Mutating a minibinder against endolysin

The target was endolysin: MDVKPFFDAAREIAGGKLTQAQVDELNKVINNTLAPSEVNISDLGVDLIRQFEGLRTSAYPDSVGVWTIGYGTTRYPNGVAVKKGDTCTEAQAKAYMKNDLQKFVRAVNKLVTVPLKQTQFDALVSLVYNIGETAFAGSTLLKKLNAKDYAGAADQFLVWNKGRVKGVLQVIPGLTNRRKAEKKYFEQ

The starting minibinder was: MEEEKIRKLMFLFFRIVSRFNKKKAIKFVMKAMKKQGVKVTAKQLEDILKIKDLKKAQKEFLKLFNQ

Every structure and outcome below is a computed prediction, and none has been checked by experiment.

Round 1 made I6Y in the binder's first helix, and this variant was predicted to bind more strongly than the starting design. Isoleucine had made no steady contact, whereas tyrosine packed against target M1 and F6. Binder M10 also reached target F6. The larger ring probably covered greasy surface that isoleucine could not reach. This variant became the template, the best design so far and the base for further mutations.

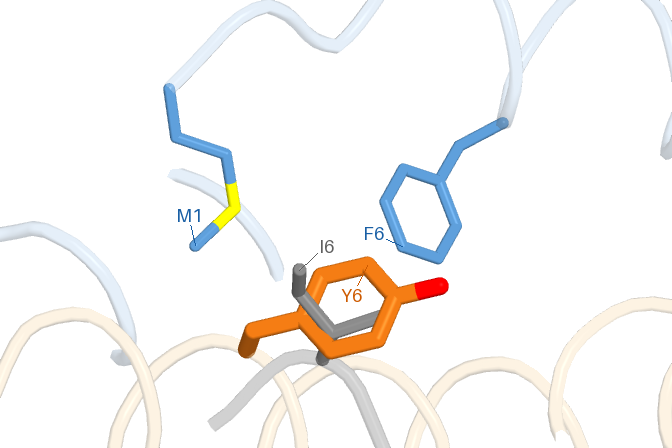
I6Y beside target M1 and F6, with the old side chain in gray, the new one in orange and target residues in blue. Throughout, dashed lines are the polar contacts of just the one model drawn; only those that persist from model to model count as bonds in the text.

Round 2 made V29Y in the second helix, and our model estimated that it boosted binding. Valine had no lasting contact, and tyrosine only grazed target I13. Meanwhile, binder F13 traded target A9 and A10 for F7, V29 and I30. The benefit may have come indirectly, through this reseating among larger hydrophobic side chains. Y29 joined the template.

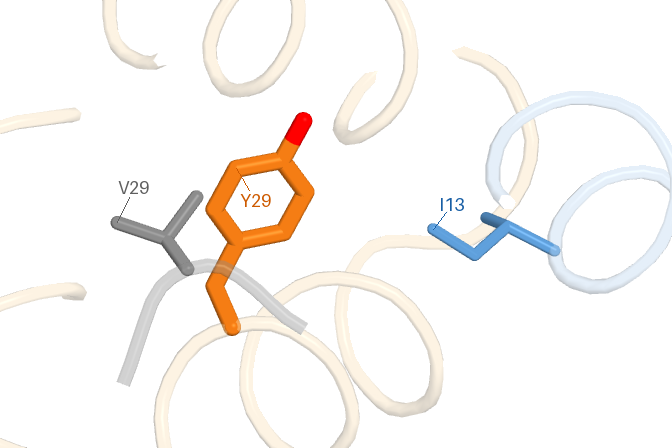
V29Y next to target I13.

Round 3 paired K8L, in the first helix, with Y29Q, and predicted binding appeared diminished. Leucine rested on target T33 just as lysine had, while glutamine lost the light touch on target I13. Binder F13 slid back toward target A9 and A10, and binder M10 left target F6. This partial reversal of round 2 suggests that losing the tyrosine mattered, though neither mutation was tested alone. Both were dropped.

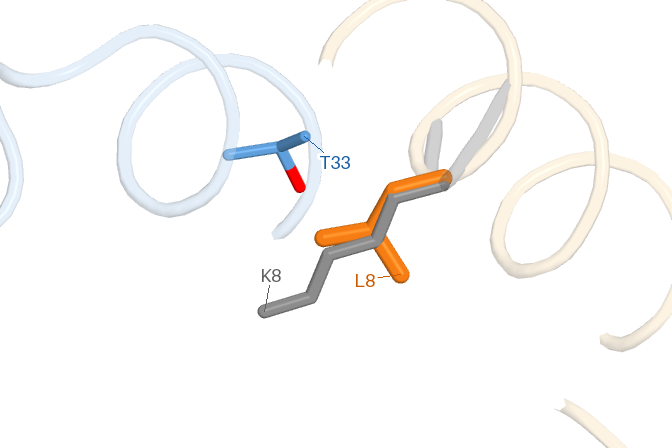
K8L beside target T33, with the old binder overlaid on the new pose.

Round 4 tried F20I, toward the end of the first helix, and the predicted effect was neutral. Phenylalanine had lain against target A14, L18 and Q22, and isoleucine kept all but L18. A smaller hydrophobic side chain apparently served this patch about as well. The template kept F20.

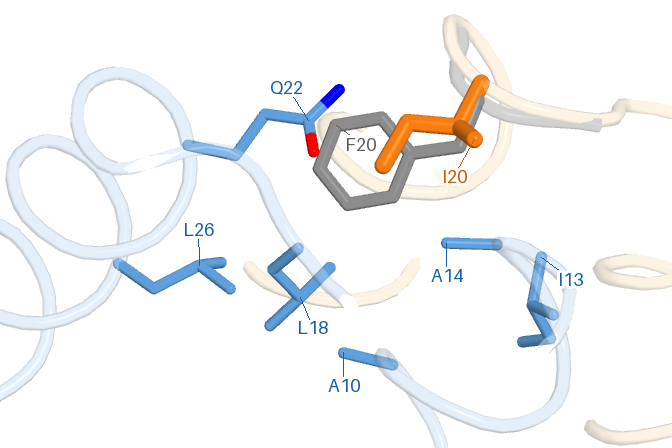
F20I among target residues including A14, L18 and Q22.

Round 5 made V17W in the first helix, a variant expected to bind far less tightly than the template. Valine had nestled against target A10 and I13. With tryptophan, the model could not place the binder confidently, so there were no reliable new contacts to compare. The big double ring likely had no room where the helices came close. V17 stayed.

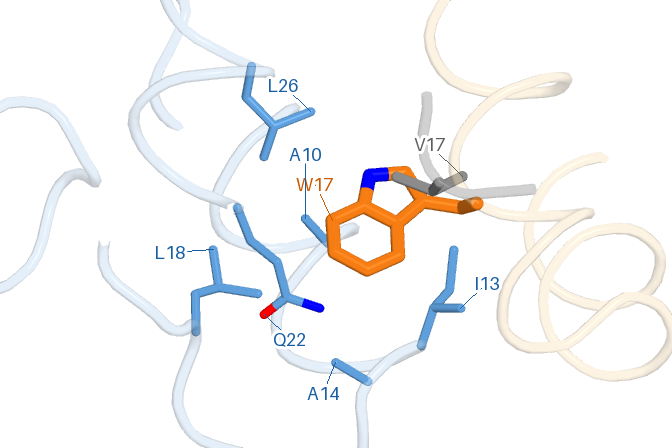
V17W near target A10, I13 and A14.

Round 6 combined K5E and Y6H, early in the first helix, and the result was a weaker predicted binder than the template. Lysine had brushed target M1, T33, L34 and A35, and glutamate brushed the first three. Histidine kept tyrosine's contacts with target M1 and F6, while binder K8 came off target T33. A smaller, more polar ring may suit that greasy spot less well, but the charge reversal could also have been responsible. Neither was kept.

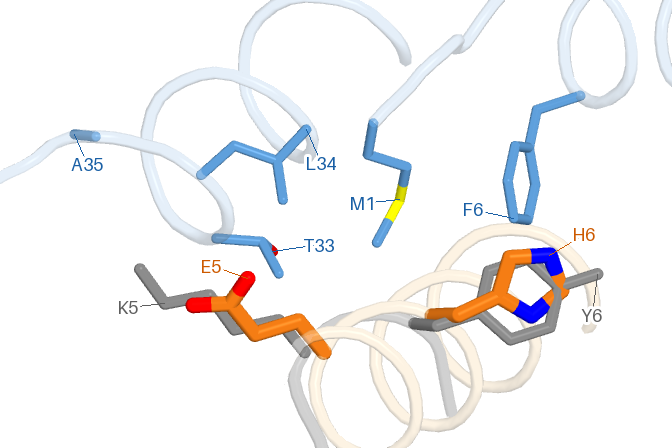
Y6H and K5E with target M1, F6, T33, L34 and A35.

Round 7 made L12F in the first helix, and the model estimated essentially no change in binding. Both side chains leaned on target V29. Binder E2 and K5 gained hydrogen bonds to the backbone of target M1 and L34, respectively, and binder K8 lost target T33, with no net benefit. The ring found no additional partner, and L12 remained.

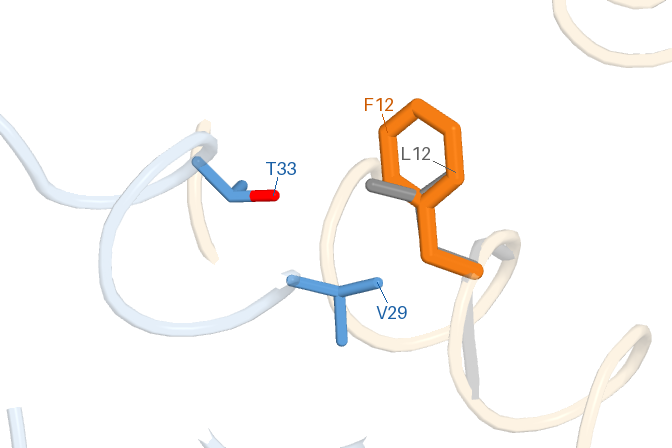
L12F near target V29 and T33, with the old binder superimposed on the new pose.

Round 8 tested K5I, and predicted binding appeared unaffected. Lysine's glancing contacts with target M1, T33, L34 and A35 gave way to packing on M1 alone. The positive charge therefore seemed dispensable at this edge of the interface. The template kept K5.

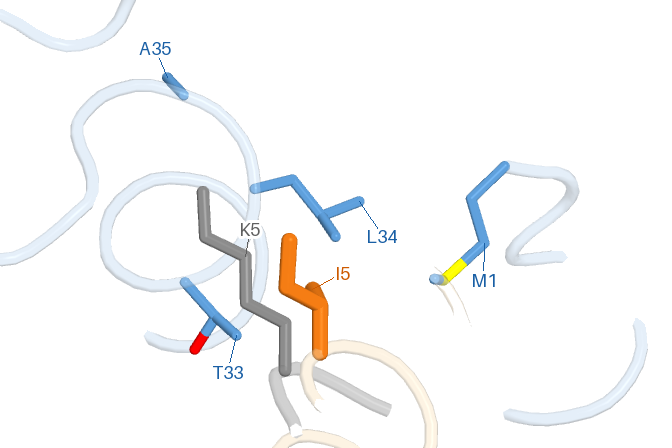
K5I beside target M1, T33, L34 and A35.

Round 9 brought together N21F, in the loop after the first helix, and K24M, in the second helix, and the prediction was unfavorable. Phenylalanine kept asparagine's contact with target I13 and added A14, but methionine only skimmed target I13, where lysine had packed. Binder F20 also lost target A14 and L18. The new ring may have displaced its neighbor, although the two mutations' effects could not be separated. Both were discarded.

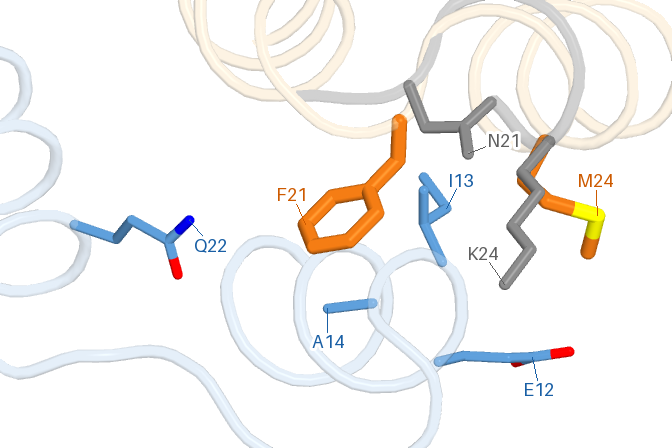
N21F and K24M around target E12, I13, A14 and Q22.

Round 10 made F13I, midway along the first helix, and this variant was expected to bind about as well as the template. Phenylalanine had sat among target F6, F7, L26, V29 and I30. Isoleucine still reached F6, L26 and I30, suggesting that this pocket needed a hydrophobic occupant but not necessarily a ring. F13 was retained.

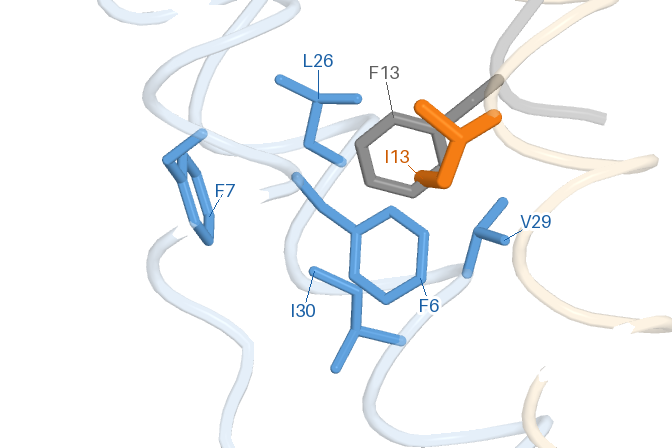
F13I among target F6, F7, L26, V29 and I30.

Round 11 combined F13Q and F20M, giving a much weaker predicted binder. Methionine preserved phenylalanine's contacts with target A14, L18 and Q22. Glutamine packed on target F6 and hydrogen-bonded to its backbone, but lost the rest of the pocket. Putting a polar amide in that oily space was the likelier cause, though it was not tested alone. The template was unchanged.

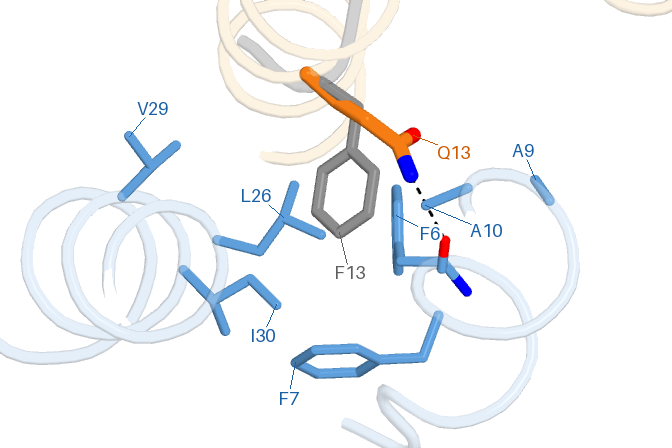
F13Q with target residues including F6, F7, L26, V29 and I30.

Round 12 paired V17T in the first helix with F28V in the second, and the model estimated that together they improved binding. Threonine, close to valine in shape, kept target A10 and I13. Valine at binder position 28 kept phenylalanine's partners, target A9, E12 and I13. Elsewhere, binder L9 picked up target V29 and binder M10 lost target F6. These contacts did not explain the gain, and neither mutation could be credited alone. Both entered the template.

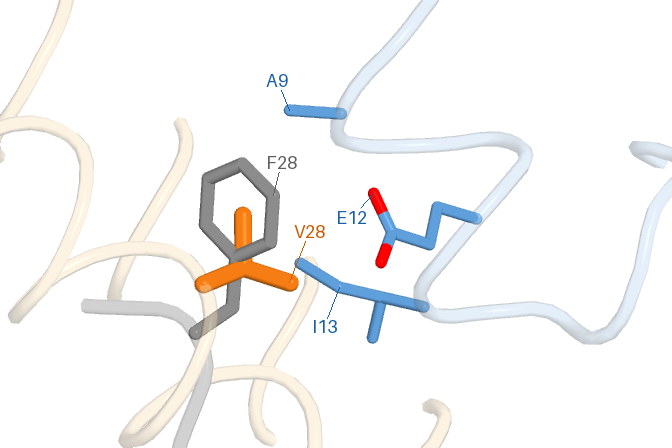
F28V against target A9, E12 and I13.

Round 13 made L9Y and R19K, both in the first helix, and predicted binding appeared sharply reduced. Leucine had packed against target F6, V29, I30 and T33, whereas tyrosine only grazed target M1, V29 and N32. Lysine kept arginine's charge but lost its salt bridge to target E25. Tyrosine may have been too bulky for leucine's niche, and lysine too short to bridge well. Either could have contributed, and both were dropped.

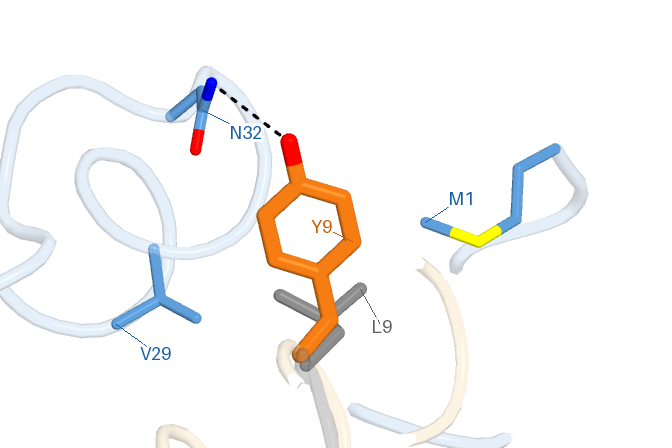
L9Y near target M1, V29 and N32, with the old binder laid over the new pose.

Round 14 tried L12H, with no appreciable predicted effect. Histidine rested on target V29, as leucine and phenylalanine had. Tolerance of all three suggested a partly exposed position with loose chemical requirements. L12 stayed.

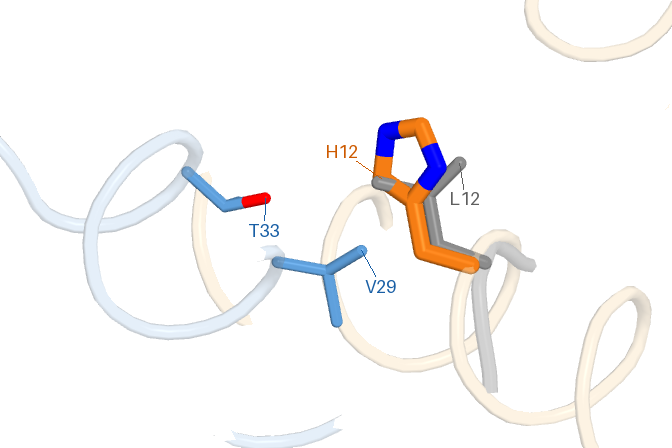
L12H near target V29 and T33.

Round 15 made K43R in the third helix, and the variant was expected to bind as tightly as the template. Neither side chain made steady contact with the target, so swapping one positive charge for another presumably left the interface alone. K43 was kept.

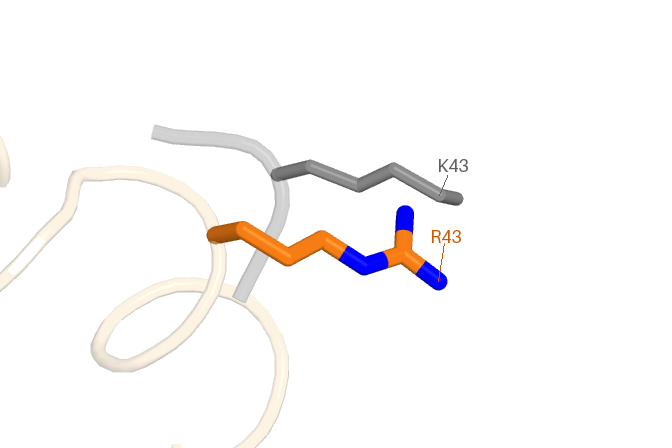
K43R, with no target residue close enough to be drawn.

Round 16 made F13Y, and this variant was predicted to be a far weaker binder than the template. Tyrosine kept target F6, L26, V29 and I30, lost F7, and formed a hydrogen bond to the backbone of target L26. That bond probably could not repay the cost of squeezing a hydroxyl into a greasy pocket, consistent with the results for isoleucine and glutamine here. F13 stayed.

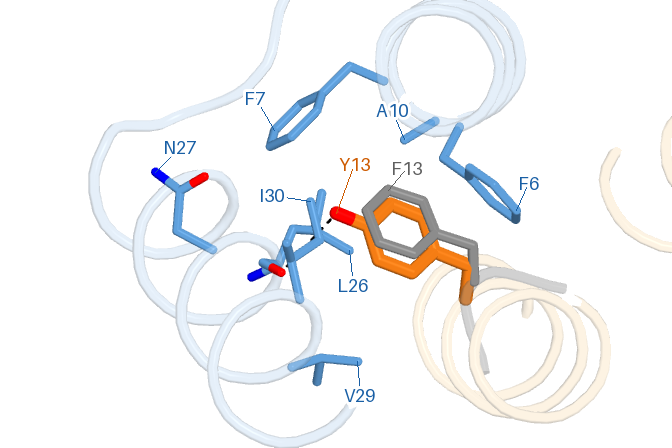
F13Y among target residues including F6, F7, L26, V29 and I30.

The best design overall came from round 12. It carried I6Y, V17T, F28V and V29Y, had a confidently modelled interface, and was predicted to bind far better than the starting design.

Its sequence was: MEEEKYRKLMFLFFRITSRFNKKKAIKVYMKAMKKQGVKVTAKQLEDILKIKDLKKAQKEFLKLFNQ

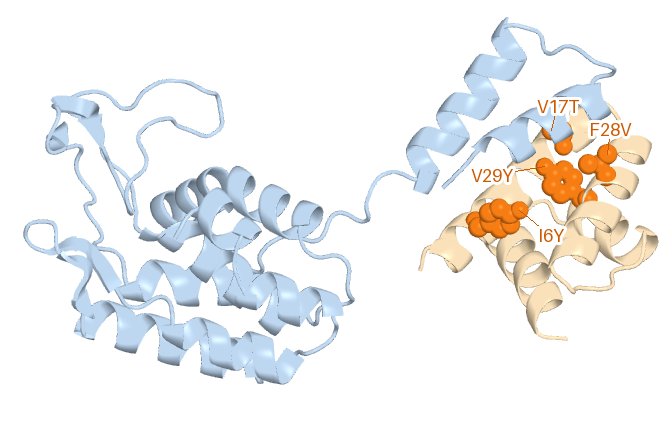
The whole final complex, with the target in pale blue, the binder in pale orange and side chains that differ from the start as orange spheres.

Taken together, the predictions favored a binder that laid a mostly hydrophobic first helix along the target's helices. At the center, binder position 13 needed a nonpolar side chain, phenylalanine or isoleucine, for the pocket around target F6, L26 and I30. Binder L9 and I16 packed on either side, and phenylalanine or isoleucine at position 20 covered target A14 and Q22. Position 17 suited a small branched residue against target A10 and I13. Around this core, the predictions favored tyrosine at binder position 6, over target M1 and F6, and at position 29, beside target I13, with valine sufficient at 28. Binder R19 supplied a salt bridge to target E25, while positions 5, 12 and 43 tolerated the single swaps tried.

The models argued most clearly against bulk at binder position 17 and polar groups at 13, even ones that formed a hydrogen bond. They also disfavored changing L9 and R19, or N21 and K24, in the ways tried, though those mutations were only judged in pairs.